A nanobody against a yeast pterin dehydratase

The target was 4a-hydroxytetrahydrobiopterin dehydratase from Pichia sorbitophila. The site was a largely helical surface, with a hydrophobic patch bordered by charged side chains and short stretches of loop. Every structure and every effect on binding described here came from a computational prediction, not from an experiment.

Target sequence: MSMNSNKAVREVLGKGAINELLLKLNYNRKNPTWKLVAYENTNKSGCCLESSLKFRNFSRTWDFLNSVAGVAHKAHHHPTIVTTYNQVSITTTTHDADNQVTMLDILLAEAINHEFDLLKEKQT

Starting nanobody, 126 residues: EVQLVESGGGLVQAGDSLRLSCTASGRTISTRRTAWFRQAPGKEREFVSVITAKFGFTDYADSVRGRFSISADSAKNTVYLQMNSLKPEDTAVYYCAVTRDGAVLQRYYSEEFYHWGQGTQVTVSS

Predicted structure:
Amino acid sequence: MSMNSNKAVREVLGKGAINELLLKLNYNRKNPTWKLVAYENTNKSGCCLESSLKFRNFSRTWDFLNSVAGVAHKAHHHPTIVTTYNQVSITTTTHDADNQVTMLDILLAEAINHEFDLLKEKQT
Amino acid sequence: EVQLVESGGGLVQAGDSLRLSCTASGRTISTRRTAWFRQAPGKEREFVSVITAKFGFTDYADSVRGRFSISADSAKNTVYLQMNSLKPEDTAVYYCAVTRDGAVLQRYYSEEFYHWGQGTQVTVSS
């Protein structure tokens, strides 16, 4: 077992590295797409990856959200999800890395993209 | 379904280099985590190296860091393990393995990898 593997995915990414990774994450995609968002919550600054999505209806929204829950559970890394009817906002940050973005967040976003694509294939 | 074929193993002297290849058929490996594991006789399979080619993310076990290098050629659907400065302790059957599409792993346990190749023998004599 390699404990160093866990450290690598939890290393804080610099803004330049995040922007380059976002170019790859978003390449040739209409949905989902992700952006780096800074936030300041009184005492500490941080950042996260954010994606906003709109679905055809409530049923399609929750098909997607249930698949996201499955991915997050297996990854042991959980996003913040805000949803109203057919609209979804998903954010991810690494809290134990001082609320900064790490490779865990990039990989979670990619896994979420994959689930979105799988559901789109099933609808056709 | 993914099928993985390893190649490039052989018998070499300590200090030599070898390059292993893992070629996948079927689904592309660019978005998957592709890993090399190795197993010496009488020992458990141990993690060696991992790559997620899309993001250029690589990682290594401490025992090989600085000596081994993992890379990918997405056009050929192939992952390589360049093994430099080989030691007798590196003697093992080397396996490549992939996760399911979209997998996010915080640890590189063998149980987290879905498809495995049949392995290629590397023997390093002193």

Residues are numbered sequentially along each chain, without an antibody numbering scheme. In the starting model, the nanobody's CDR2 laid F55 and F57 against the target and paired K54 with target E110. From CDR3, Q106 hydrogen-bonded to target R10 and the backbone of A75 and H76. Each candidate was built on the baseline, the best design up to that point, and compared with it. All substitutions were in the binder.

Let's begin with T31G in CDR1 and G102Y in CDR3. T31 had grazed target E110, and G102 had grazed target A111 and H114. The pair was predicted to help binding and became the baseline. G31 remained peripheral, while Y102 packed against target E110 and H114. A ring covering surface that glycine left bare is a plausible explanation, though the two substitutions were not separated.

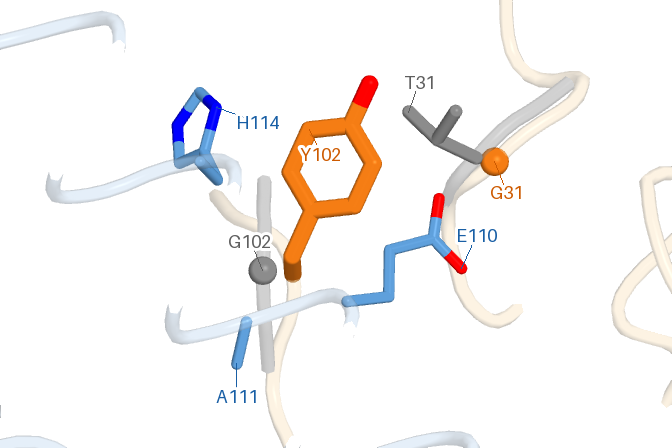
G102Y and T31G near target E110, A111 and H114, with old side chains gray, new ones orange and target residues blue. The close-ups each come from a single predicted structure, whose polar contacts are dashed; the text follows the consensus of the predictions, so the two can differ.

The next candidate was Y108H in CDR3, where tyrosine rested against target N6. It was predicted to bind more weakly than the baseline and was dropped. Histidine packed on target N4 and hydrogen-bonded to N6, and binder D101 gained a salt bridge to target K74. These added contacts did not explain the loss.

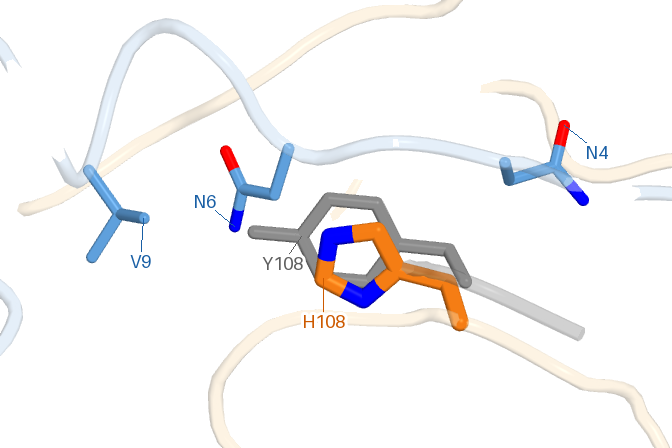
Y108H beside target N4, N6 and V9.

Y102H came with Y109E, both in CDR3. Y102 lay on target E110 and H114, while Y109 had no lasting contact. This mutant looked like a wash in the prediction, so the baseline stood. H102 kept the packing and hydrogen-bonded to target E110, and E109 stayed clear of the target. In this setting, a smaller, more polar ring apparently sufficed.

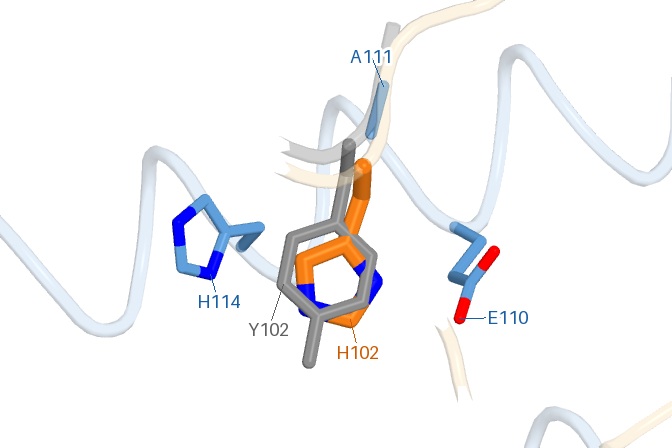
Y102H beside target E110, A111 and H114.

F55Y altered the CDR2 ring nestled among target L21, K24, L25, M103, I106, L107 and E110. The variant was modelled as affinity-preserving and was not kept. Tyrosine retained that packing and added a hydrogen bond to target E110, which may merely have repaid the cost of taking its hydroxyl out of water.

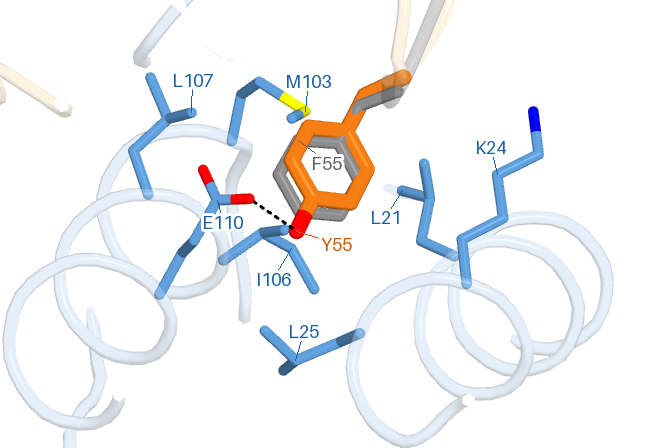
F55Y among target L21, K24, L25, M103, I106, L107 and E110.

Y102F was combined with L105Y in CDR3. Y102 packed on target E110 and H114, and L105 brushed target V9. With both substitutions, the complex was expected to be less stable, and neither was retained. F102 kept the same partners, while Y105 only skimmed target K74. Either the missing hydroxyl at 102 or the extra bulk at 105 could have been responsible.

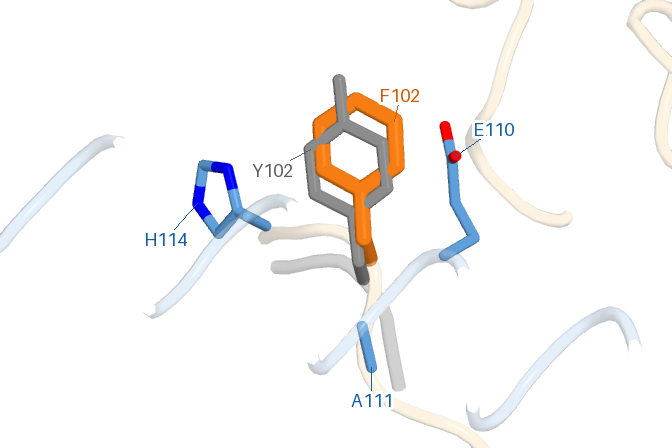
Y102F beside target E110, A111 and H114.

Another candidate paired F57L in CDR2 with E111P in CDR3. F57 sat on target A8, V9 and M103, while binder E111 had no steady partner. Bearing these substitutions, the binder was predicted to hold the target less strongly and was set aside. Leucine only grazed target V9, M103 and L107, and proline remained out of contact. Losing the broad aromatic face probably hurt, although proline might also have strained the loop.

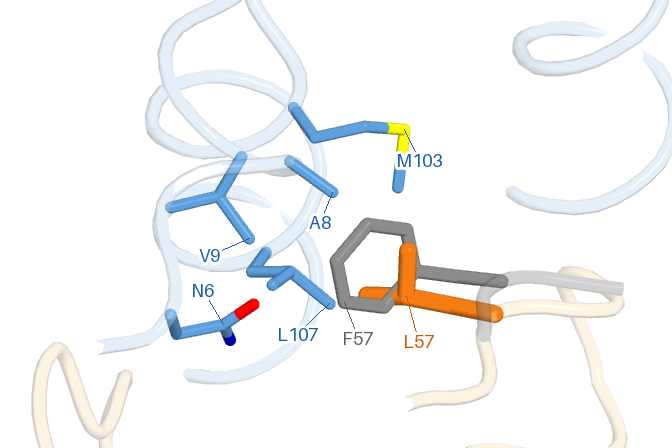
F57L near target N6, A8, V9, M103 and L107.

Now consider R107N, at a CDR3 arginine that only brushed target N4. It was predicted to help binding and joined the baseline. Asparagine was just as marginal, brushing target N6, so the contacts offered no explanation. Removing a positive charge near the target's lysine- and arginine-bearing N-terminal segment may have helped.

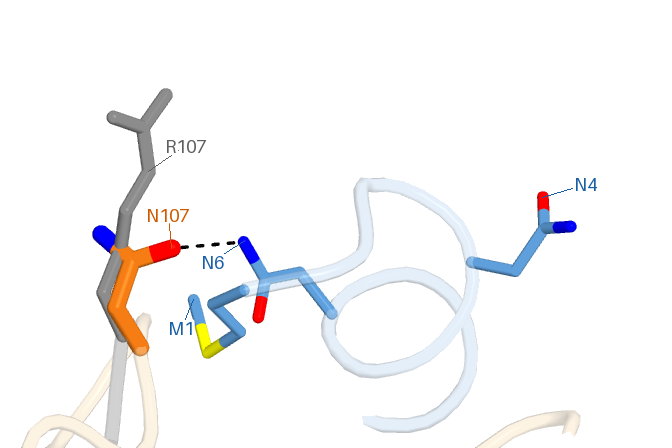
R107N near target M1, N4 and N6.

D59Y in CDR2 was evaluated with Y108F. D59 packed on target A8, and Y108 by then only grazed target M1 and N6. Predicted binding was weaker, leaving the baseline unchanged. Y59 packed on target S5 and A8 and hydrogen-bonded to the S5 backbone, while F108 lost contact. Binder V104 also left target A75 and L107, and binder R33 lost a salt bridge to target E110. The new contacts may have come at the expense of the central fit.

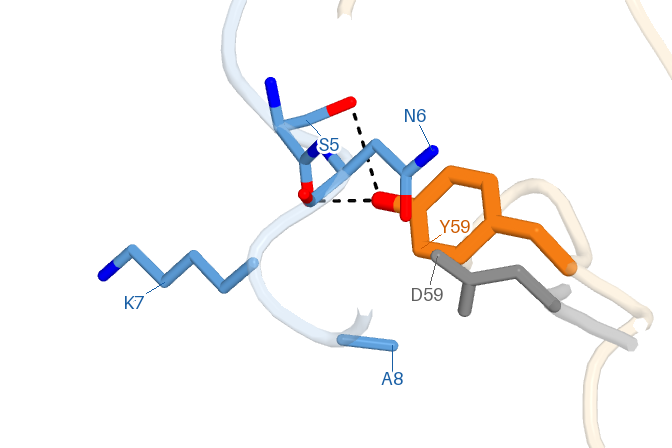
D59Y beside target S5, N6, K7 and A8.

T52V in CDR2 and A103S in CDR3 changed residues that had no steady hold on the target. The modelled mutant looked like an improvement and became the baseline. V52 packed on target L107, which S103 lightly touched. Binder V104 gained packing on target L104 and L108, and binder D101 paired with target K74. Swapping threonine's hydroxyl for a methyl should suit a leucine neighbour, but neither substitution was tested alone.

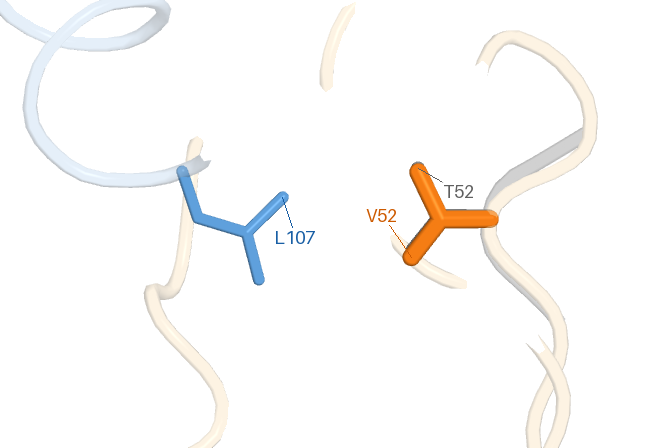
T52V beside target L107.

Y102H was then paired with N107R. Y102 now covered target E110, A111 and H114, while N107 grazed target K7. The variant was modelled as strongly affinity-lowering and was discarded. H102 hydrogen-bonded to target H114 but left E110, and R107 brushed target M3. Binder R33 lost its salt bridge, and binder D59 its hydrogen bond to the target A8 backbone. Since histidine had been tolerated earlier and asparagine had outperformed arginine, the reversion probably contributed, though it may not account for so large a drop.

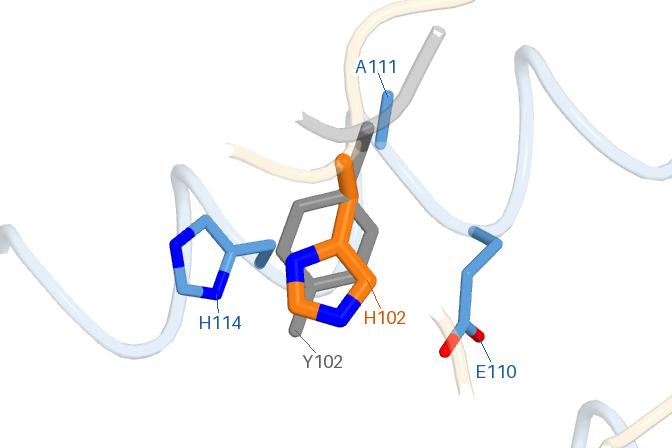
Y102H near target E110, A111 and H114.

D59N was tried with V104L in CDR3. D59 packed on target A8 and bonded to its backbone, while V104 fitted against target A75, L104, L107 and L108. With this pair, the complex was expected to be far less stable, and the baseline stayed. The binder shifted position, N59 lost contact, and the new leucine kept only target A75 and L107. Leucine may have been too long for the recess, or the aspartate's charge may have mattered.

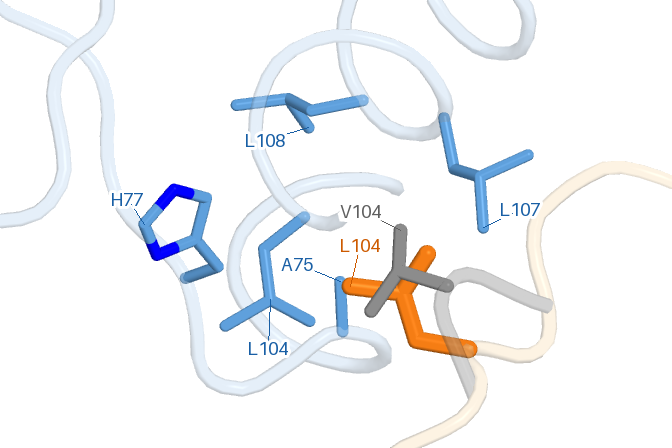
V104L among target A75, H77, L104, L107 and L108.

F57L returned alongside V104I, replacing the ring on target A8, V9 and M103 and the valine among target A75, L104, L107 and L108. Bearing both, the binder was predicted to bind much less strongly and was not pursued. L57 packed only on target V9, I104 lost target L104, and binder D59 came away from target A8. Disturbing neighbouring hydrophobic contacts together probably compounded the cost.

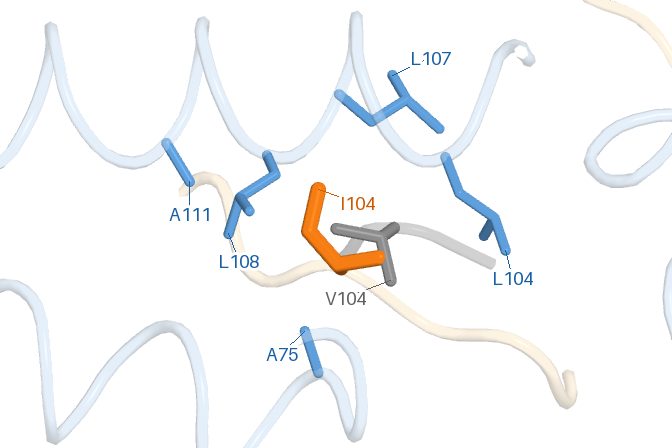
V104I among target A75, L104, L107, L108 and A111.

Take next F55H with V104I. F55 occupied the pocket around target L21, L25 and I106, and V104 the recess beside target A75. The pair was predicted to hurt binding severely and was dropped. The model could not place this binder reliably, so no new contacts could be read. A polar imidazole would be expected to suit that greasy pocket poorly, but isoleucine may have shared the blame.

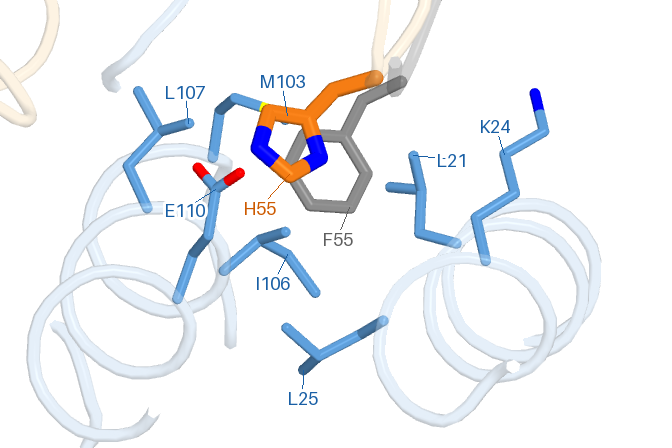
F55H, overlaid on the earlier design's pose, among target L21, K24, L25, M103, I106, L107 and E110.

S103N was evaluated alone, at a serine that lightly touched target L107. Predicted binding matched the baseline, which kept its serine. Asparagine made the same glancing contact, suggesting that little depended on this side chain.

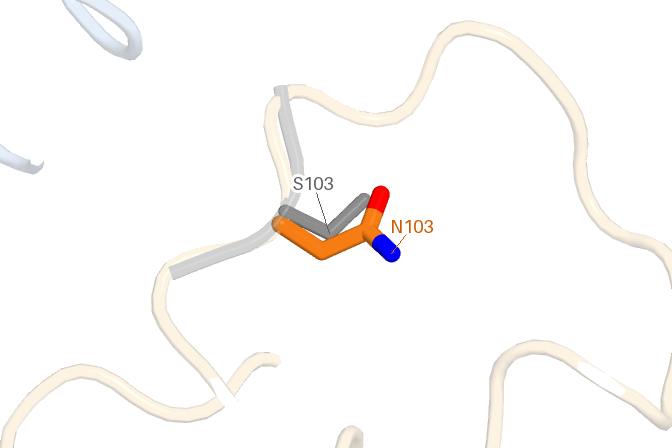
S103N, with no target residue close enough to be drawn.

D101Y replaced the CDR3 aspartate that formed a salt bridge with target K74. In the prediction, this mutant looked like a large step backward, and it was not kept. Tyrosine only skimmed target K74 and H114, while binder R33 and D59 lost their bonds to target E110 and A8. Trading a complementary charge for a poorly seated ring apparently unsettled the wider interface.

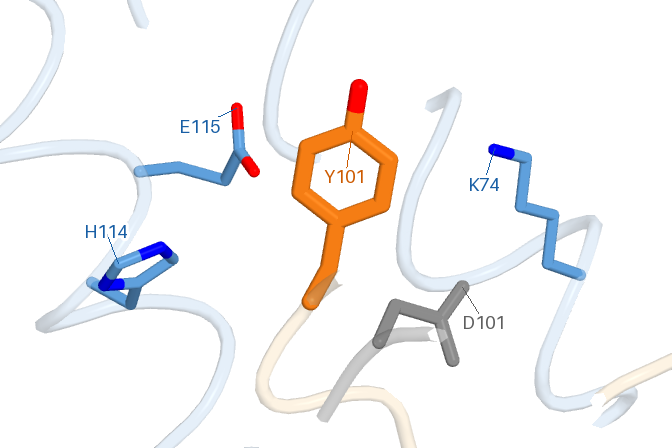
D101Y near target K74, H114 and E115.

The best design overall carried T31G, T52V, G102Y, A103S and R107N. It was predicted to bind far better than the starting nanobody, with a confidently modelled interface.

Final sequence: EVQLVESGGGLVQAGDSLRLSCTASGRTISGRRTAWFRQAPGKEREFVSVIVAKFGFTDYADSVRGRFSISADSAKNTVYLQMNSLKPEDTAVYYCAVTRDYSVLQNYYSEEFYHWGQGTQVTVSS

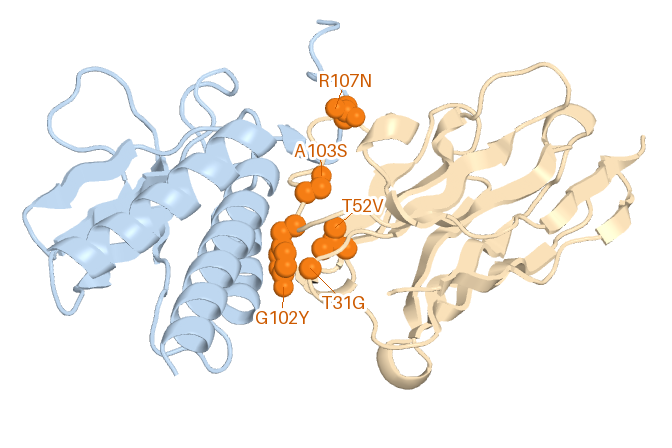
The final complex, with the target pale blue, the binder pale orange and side chains that differ from the start shown as orange spheres.

For this target, the predictions favored a closely fitted hydrophobic centre. That meant phenylalanine or tyrosine at binder 55 in the pocket around target L21, L25 and I106, phenylalanine at 57 over target A8, V9 and M103, and valines at 52 and 104 against target L107. A ring at binder 102, tyrosine in the best design, covered target E110 to H114.

Around that centre, the favored design paired binder D101 with target K74, and binder R33 and K54 with target E110. Binder D59 and Q106 hydrogen-bonded to the target backbone, although Q106, R33 and K54 were never varied. The predictions preferred asparagine to arginine at binder 107 and tolerated serine or asparagine at 103. They argued against tyrosine at 101 and histidine at 108 and, on evidence from paired substitutions only, against enlarging V104, shrinking F57, replacing D59 or putting histidine at 55. An extra hydrogen bond was not by itself a sign of better predicted binding.